Swaps in a minibinder against GTP pyrophosphokinase

The target was a GTP pyrophosphokinase from Bacillaceae.

Target sequence: MEMVEKAIEFAAKAHEGQYRKASDLPYIVHPYAVAMMLLKEGCRKEVVAAALLHDTVEDTAVTNEEIKAEFGSNVARIVEACTEPPKNVRWEGRKQHTIERLKTAEEEICMLICADKLHNLKTIHEELRKSGESVWNAFSRGKEKQEWYYRKIAETIALHHSFPLLEQLQSEIKQVFGVIRT

Starting binder: DRDRFRRRMRAFRFAAAEFREDYEDIKRRGPSREELRIAKAIFKHFLREQRDYRRRRRRDPRPGRRRYRDDDYD

Computed backbone of the complex, before any changes:
Amino acid sequence: MEMVEKAIEFAAKAHEGQYRKASDLPYIVHPYAVAMMLLKEGCRKEVVAAALLHDTVEDTAVTNEEIKAEFGSNVARIVEACTEPPKNVRWEGRKQHTIERLKTAEEEICMLICADKLHNLKTIHEELRKSGESVWNAFSRGKEKQEWYYRKIAETIALHHSFPLLEQLQSEIKQVFGVIRT
Amino acid sequence: DRDRFRRRMRAFRFAAAEFREDYEDIKRRGPSREELRIAKAIFKHFLREQRDYRRRRRRDPRPGRRRYRDDDYD
């Protein structure tokens, strides 16, 4: 079985029974969307495989050692680069850790994290259209902290990189957070 | 319960439309054989999830047993 096809099935098994809060869809829809976004941008198969797997260590019992054994050290390195500290660390600490790592992250990792955030924000945007500001009630930190995080991600990537997904994320941030009229 | 199902089906249709747009964009740019194979595999498995969700409706876990994930939450 080819690397990416194996990653599709591995991720689907790992996320079985998990659902997304905002859309209430099976969680696996998110890694599939992120992988497709990166493939659309011409990313190589290891990046696409890492996108499929990027939440398996963070959100399931899968270990980075298992990823390395199944997919090789390059895929495992990319997944590790996208993995937050454990959930017993506070939200602010976990997000600040990601921002610090992005300051020196290579372009492919930045593209993956950008695609990840863009997909999450597009989901929030659609829920905002349907249900209004109540979408923010699902977030323990609320709209203001979410806005800080999305803007900080985009700003940090923009210091050293430029790619089409970044422009899309910046546009989505503006539509969700930056367009305010009285 | 029917309202939840309808909301989910609308969410699936929205996601499917975005998936199809990305897949068609890949096809339009003249992808390599490998890129096209990968795009087809991802899209096929997404469509399988949509179909399986519709078929599993009667057998979905009770609401209190669902595990919700997103890396931007707590």

Every structure and binding effect described here was predicted by computation, and none was measured.

The first design swapped binder Arg37 to His, Ile42 to Arg and Tyr68 to Ser. On the target, Arg37 had paired with Glu5, Ile42 had packed against Ile8, Tyr32 and Met36, and Tyr68 had lain along Tyr19 to Lys21. Predicted affinity was far lower, and the starting binder was kept. The complex could not be modelled reliably, though burying a charged arginine in a hydrophobic patch was a plausible cause.

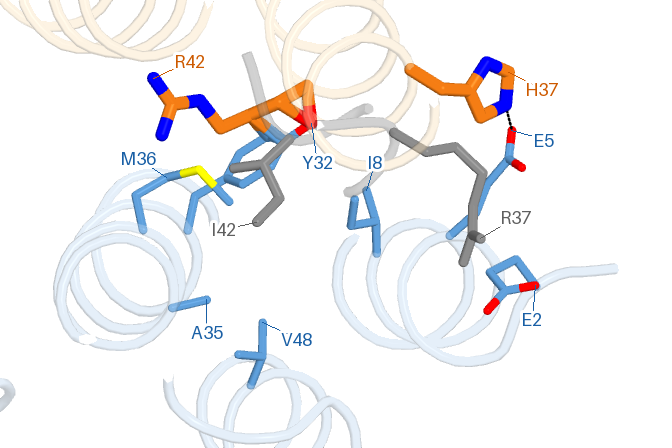
Ile42 to Arg and Arg37 to His near target Glu5, Ile8, Tyr32 and Met36, with old side chains gray, new ones orange and target residues blue. The close-ups each come from a single predicted structure, whose polar contacts are dashed; the description keeps to bonds found in a majority of the models.

The next design swapped Arg8 to Ser and Ala11 to Leu in the first helix, and Glu49 to Ile in the second. These had touched target Asp24 (by a salt bridge), Leu25 and Ile28, respectively. Predicted affinity was higher, making this the best design so far. Ser8 hydrogen-bonded to the Asp24 backbone, Leu11 stayed on Leu25, and Ile49 met target Pro26, Val29 and Tyr32. Nonpolar side chains probably suited this greasy surface, but no swap was tested alone.

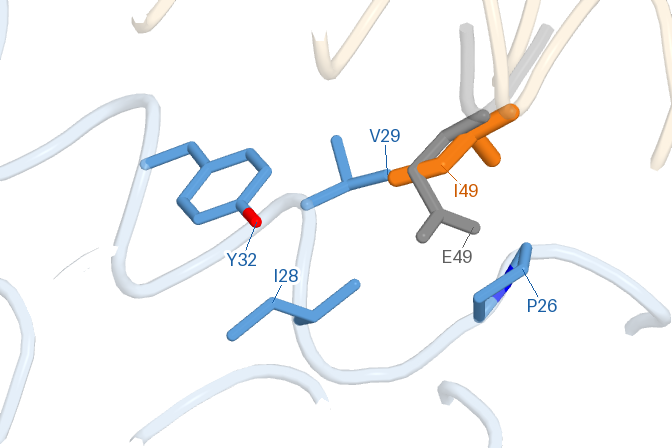
Glu49 to Ile near target Pro26, Ile28, Val29 and Tyr32.

Ser8 to Lys, Glu34 to Tyr and Arg67 to His followed. Ser8 had bonded to target Asp24, Glu34 had grazed target Lys45, and Arg67 had paired backbones with target Tyr19. The swaps were expected to reduce affinity and were dropped. Tyr34 reached target Glu2, and His67 kept its pairing. Lys8 traded the backbone hydrogen bond for a salt bridge, while binder Arg4 and Arg7 lost contacts, suggesting that a long side chain fitted poorly there.

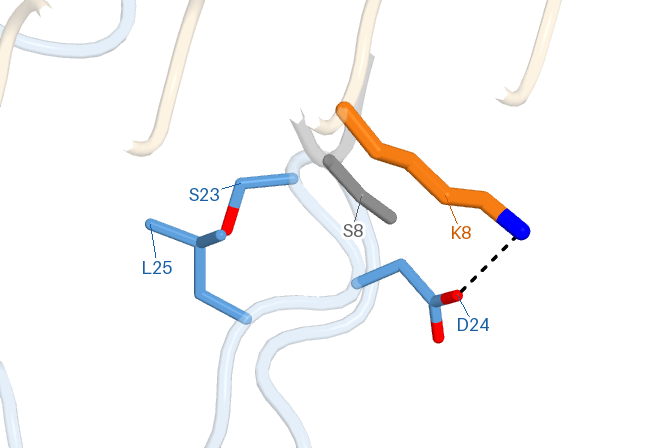
Ser8 to Lys beside target Ser23, Asp24 and Leu25.

In the binder's tail, Arg66 to Pro, Arg67 to His and Arg69 to Lys replaced residues that had all hydrogen-bonded to target Tyr19. Predicted affinity matched that of the best design so far, which stayed in place. Those bonds disappeared, so they apparently contributed little.

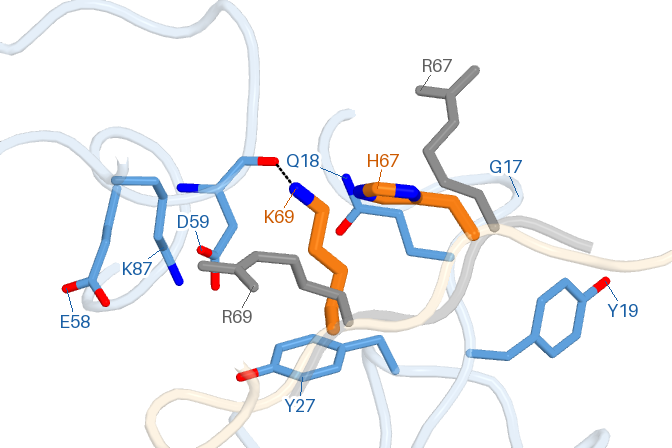
Arg69 to Lys and Arg67 to His near target Gln18, Tyr19 and Tyr27.

Another design swapped Leu11 to Glu, Arg66 to Lys and Asp72 to Lys. On the target, Leu11 had covered Leu25, Arg66 had paired with Asp24, and Asp72 with Lys117. Predicted affinity was lower, and the design was set aside. Both salt bridges vanished, Glu11 sat near target Glu127, and Lys72 near target Arg20. Repulsion between like charges may have been responsible.

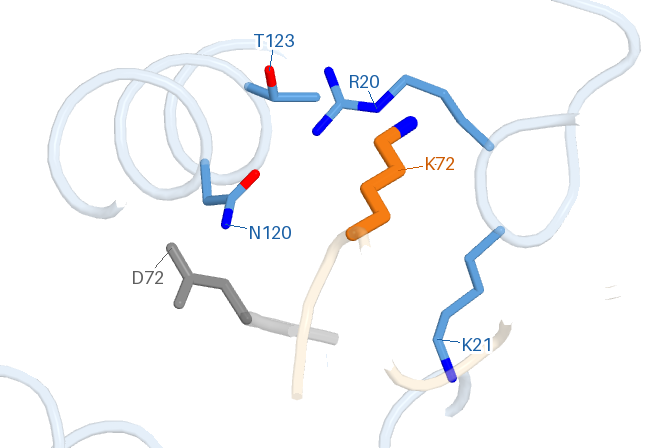
Asp72 to Lys near target Arg20 and Asn120, with the old binder overlaid on the new pose.

Phe19 to Val, His45 to Tyr and Asp71 to Arg came next. Phe19 had spanned target Val29, Tyr32, Ala33 and Met36, His45 had touched Ile8 and Tyr32, and Asp71 had faced an acidic cluster. Predicted affinity hardly moved, and nothing was carried forward. Val19 retained only Ala33, a loss perhaps offset by Tyr45 bonding to target Glu9 and Arg71 pairing with Glu58 and Glu84.

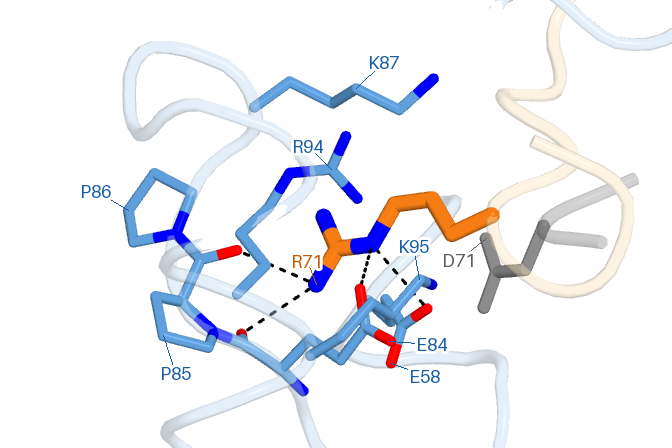
Asp71 to Arg near target Glu58, Glu84 and Lys87.

In the first helix, Arg4 to Leu, Arg7 to Trp and Ser8 to Thr altered residues that had bonded to target Asp24, Glu127 and the Asp24 backbone, respectively. No change in affinity was expected, and none was kept. Thr8 preserved the hydrogen bond, and packing by Leu4 and Trp7 may have made up for the lost salt bridges.

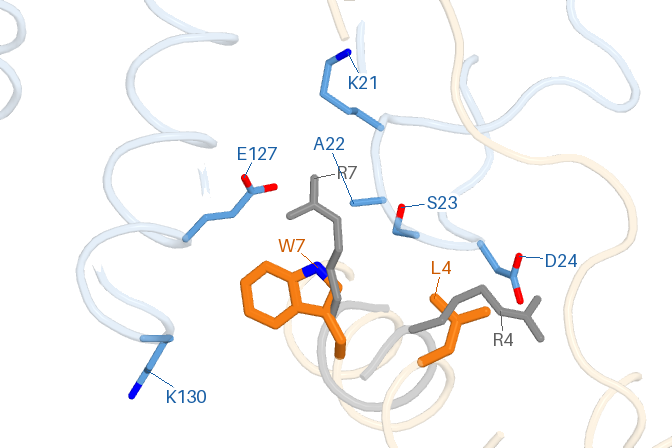
Arg7 to Trp and Arg4 to Leu near target Ser23, Asp24, Glu127 and Lys130.

The following design swapped Arg10 to Val, Arg37 to Lys and Phe43 to Leu. On the target, Arg10 had touched Lys130 and Ser131, Arg37 had paired with Glu5, and Phe43 had brushed Met36. Predicted affinity was similar, and the swaps were not adopted. Val10 held only Lys130 and Lys37 shifted to target Met1, so the lost polar bonds seemed dispensable.

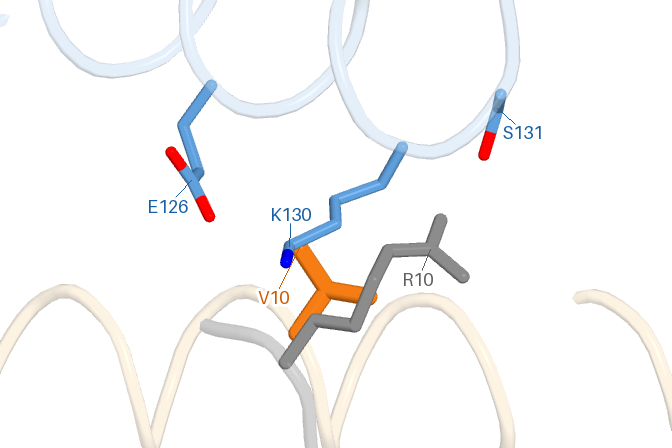
Arg10 to Val near target Lys130 and Ser131.

Phe14 to Tyr, Glu18 to Lys and Tyr53 to Arg were then combined. Phe14 had rested on target Lys122 and Glu126, Glu18 had paired with Lys122, and Tyr53 had touched Asp24. Predicted affinity was essentially unchanged, and the design was not retained. Tyr14 packed as before, Arg53 scarcely reached Asp24, and Lys18 faced a like charge, whose small cost the contacts did not explain.

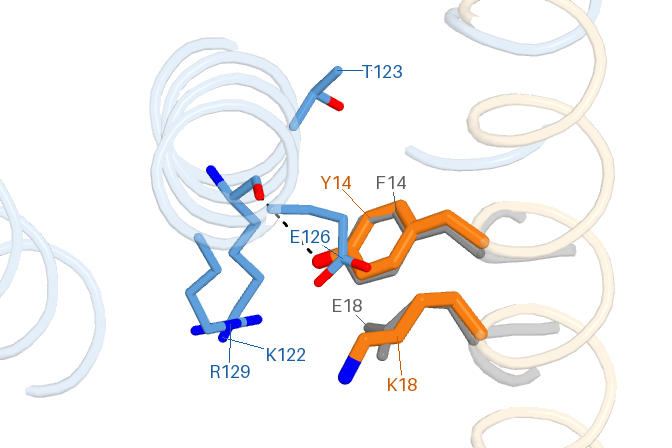
Phe14 to Tyr and Glu18 to Lys near target Lys122 and Glu126.

Next were Glu35 to Ile, His45 to Arg and Asp72 to Val. On the target, Glu35 had touched Leu39, His45 Ile8 and Tyr32, and Asp72 Lys117, Asn120 and Tyr150. With predicted affinity level, the best design so far stood. Ile35 stayed on Leu39, and Arg45 added a salt bridge to target Glu9, possibly balancing the polar bonds that Val72 gave up.

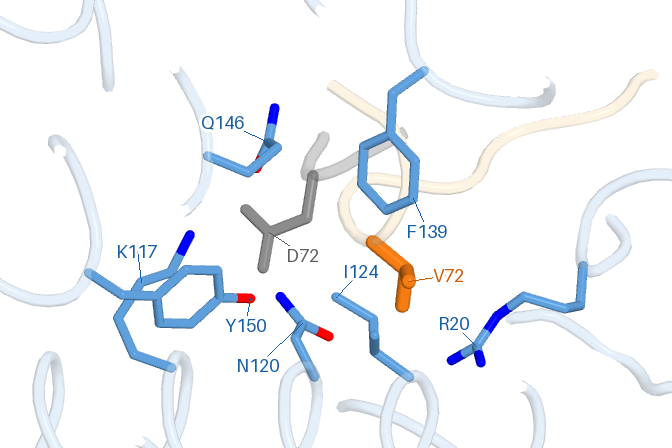
Asp72 to Val near target Arg20, Lys117, Asn120 and Ile124.

A further design swapped Asp25 to Glu, Arg67 to Pro and Asp70 to Tyr, whose target partners had been Lys40, Tyr19 and Arg20. It was expected neither to enhance nor to reduce affinity and was not kept. Glu25 conserved the salt bridge, while Pro67 and Tyr70 made little contact, again suggesting a forgiving tail.

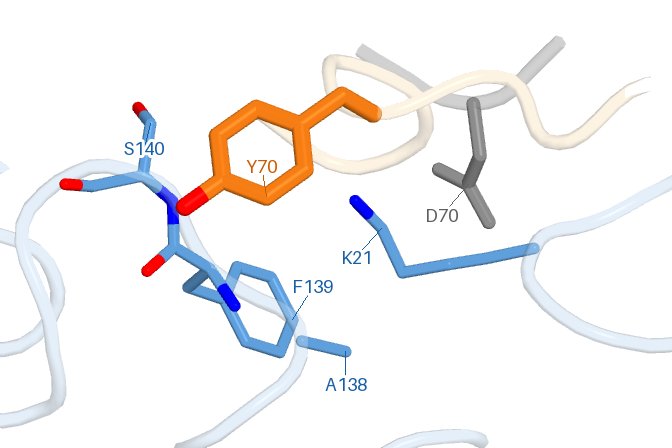
Asp70 to Tyr near target Lys21, with the old binder overlaid on the new pose.

Glu18 to Val, Asp22 to Arg and Asp74 to Glu changed acids that had paired with target Lys122, Lys40 and Arg94. Predicted affinity was lower, so the swaps were discarded. Only Glu74 kept its salt bridge. Because Lys18 had been tolerated, the likelier cause was Arg22, which put positive charge where an acid had met Lys40.

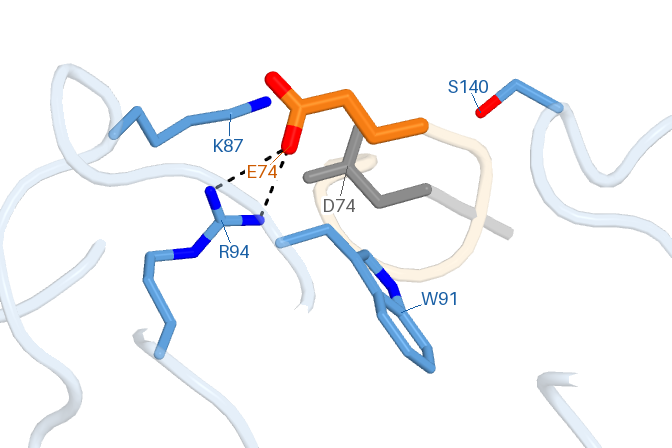
Asp74 to Glu near target Trp91, Arg94 and Ser140.

Ile42 to Asn, Tyr53 to Trp and Asp70 to Val followed. On the target, Ile42 had filled the patch around Tyr32 and Met36, Tyr53 had touched Asp24, and Asp70 had paired with Arg20. Predicted affinity stayed about the same, and the design was left behind. Asn42 bonded to the Tyr32 backbone, Trp53 reached target Pro26, and Val70 paired backbones with Tyr19 and Lys21, perhaps compensating for lost packing.

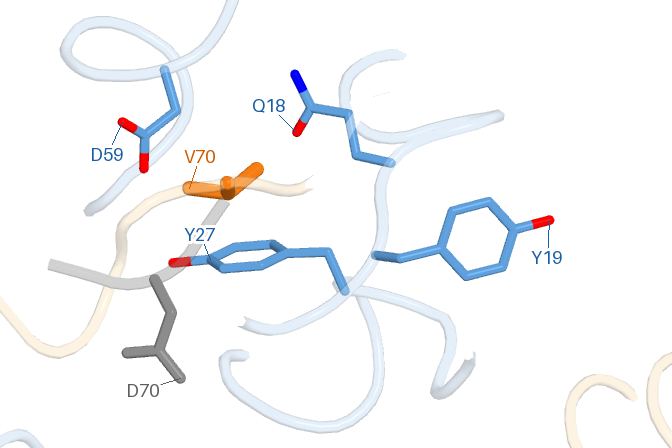
Asp70 to Val near target Gln18, Tyr19, Tyr27 and Asp59, with the old binder overlaid on the new pose.

The next swaps were Asp22 to Ser, Arg29 to Lys and Ile38 to Arg. Asp22 had paired with target Lys40, Arg29 had bonded to the Leu39 and Lys40 backbone, and Ile38 had touched Val4 and Leu39. Predicted affinity was comparable, and none was adopted. Ser22 lost its salt bridge and Lys29 held only Lys40, but Arg38 kept the packing and paired with target Glu2, which may have evened things out.

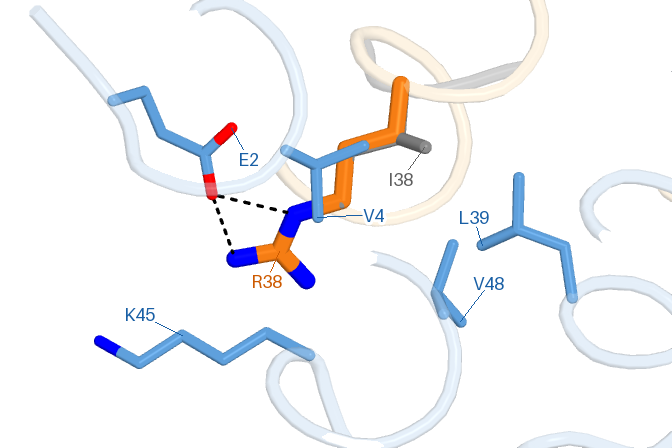
Ile38 to Arg near target Glu2, Val4 and Leu39.

Another design swapped Ala41 to Met, His45 to Arg and Tyr68 to Lys. On the target, Ala41 had only just reached Glu5 and Ile8, His45 had touched Ile8 and Tyr32, and Tyr68 had lain across Tyr19 and Lys21 to Ser23. This combination was expected to enhance affinity and became the best design so far. Met41 packed against Glu5 and Ile8, Arg45 paired with target Glu9, and Lys68 made little contact. Since Arg45 had appeared earlier without a net gain, the longer Met41 plausibly helped, though it was not isolated.

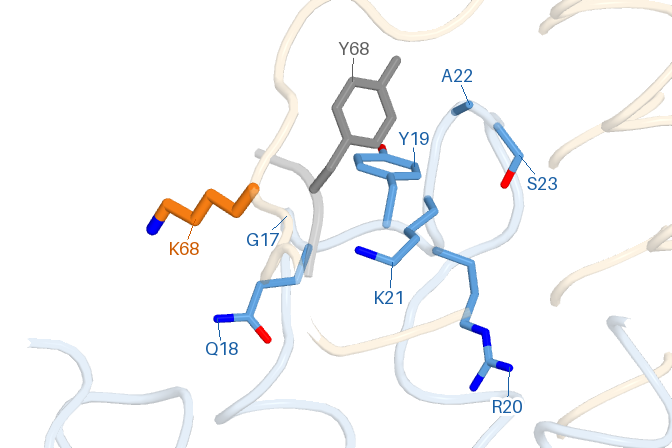
Tyr68 to Lys near target Gly17 through Ser23.

Glu18 to Gln, Glu24 to Leu and Ile26 to Leu were made on this new background. Glu18 had paired with target Lys122, Glu24 had no lasting partner, and Ile26 had touched target Met36, Leu39 and Lys40. Predicted affinity was lower, and the swaps were dropped. Gln18 lost the salt bridge, Leu24 touched nothing, and Leu26 lost Met36. Given the earlier tolerance of Lys18, poorer packing at position 26 was a reasonable suspect.

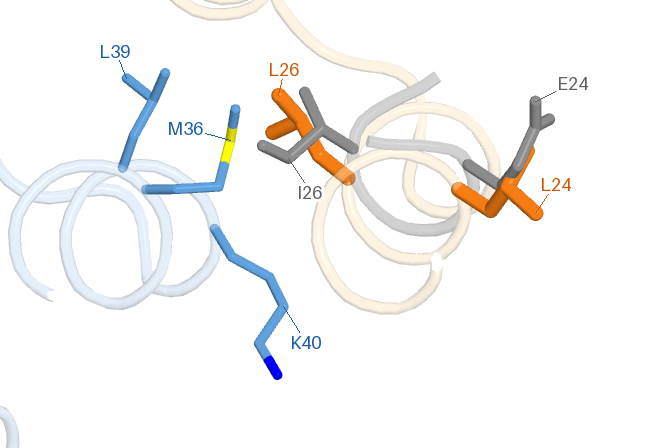
Ile26 to Leu and Glu24 to Leu, with target Met36, Leu39 and Lys40.

In the tail, Arg67 to Trp, Lys68 to Asp and Asp72 to Ser replaced residues that by then had at most grazed the target. Predicted affinity showed no real change, and the design was not kept. Trp67 touched target Gln18 and Asp68 bonded to the Ala22 backbone, contacts that apparently counted for little.

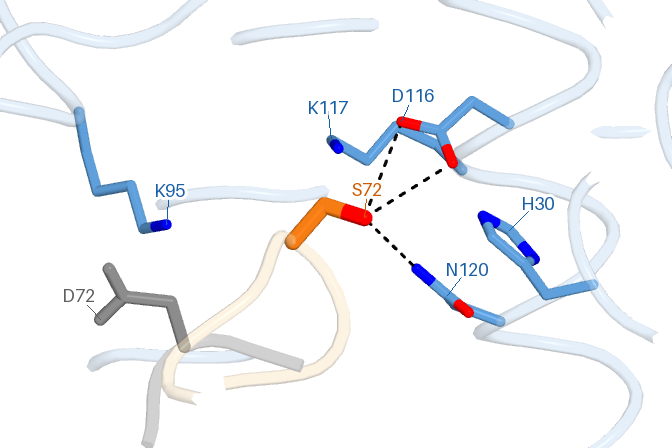
Asp72 to Ser near target His30, Lys117 and Asn120, with the old binder overlaid on the new pose.

The best design overall carried Arg8 to Ser, Ala11 to Leu, Ala41 to Met, His45 to Arg, Glu49 to Ile and Tyr68 to Lys. Its predicted affinity was higher than the starting binder's, and its interface was modelled with confidence.

Final binder: DRDRFRRSMRLFRFAAAEFREDYEDIKRRGPSREELRIAKMIFKRFLRIQRDYRRRRRRDPRPGRRRKRDDDYD

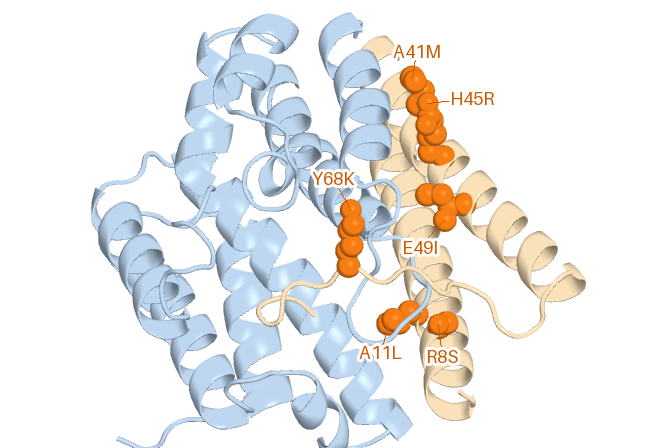
The final complex, with the target pale blue, the binder pale orange and the swapped side chains as orange spheres.

The predictions favored an interface carried by the two helices, with nonpolar binder residues covering the target's hydrophobic face: Leu11 and Phe12 on Leu25, Phe19 and Ile42 on Tyr32 and Met36, Ile26 on Met36 and Leu39, Met41 on Ile8, and Ile49 on Pro26 and Val29. Around this, they favored a small hydroxyl side chain at position 8 for the target's Asp24 backbone, acids at 22 and 25 facing Lys40, and Arg45 facing Glu9. The tail tolerated many swaps and ended with little contact. Lys8, Glu11, Arg22, Leu26, Lys72 and especially Arg42 appeared in designs with lower predicted affinity, so the predictions favored avoiding them, although each came with other swaps.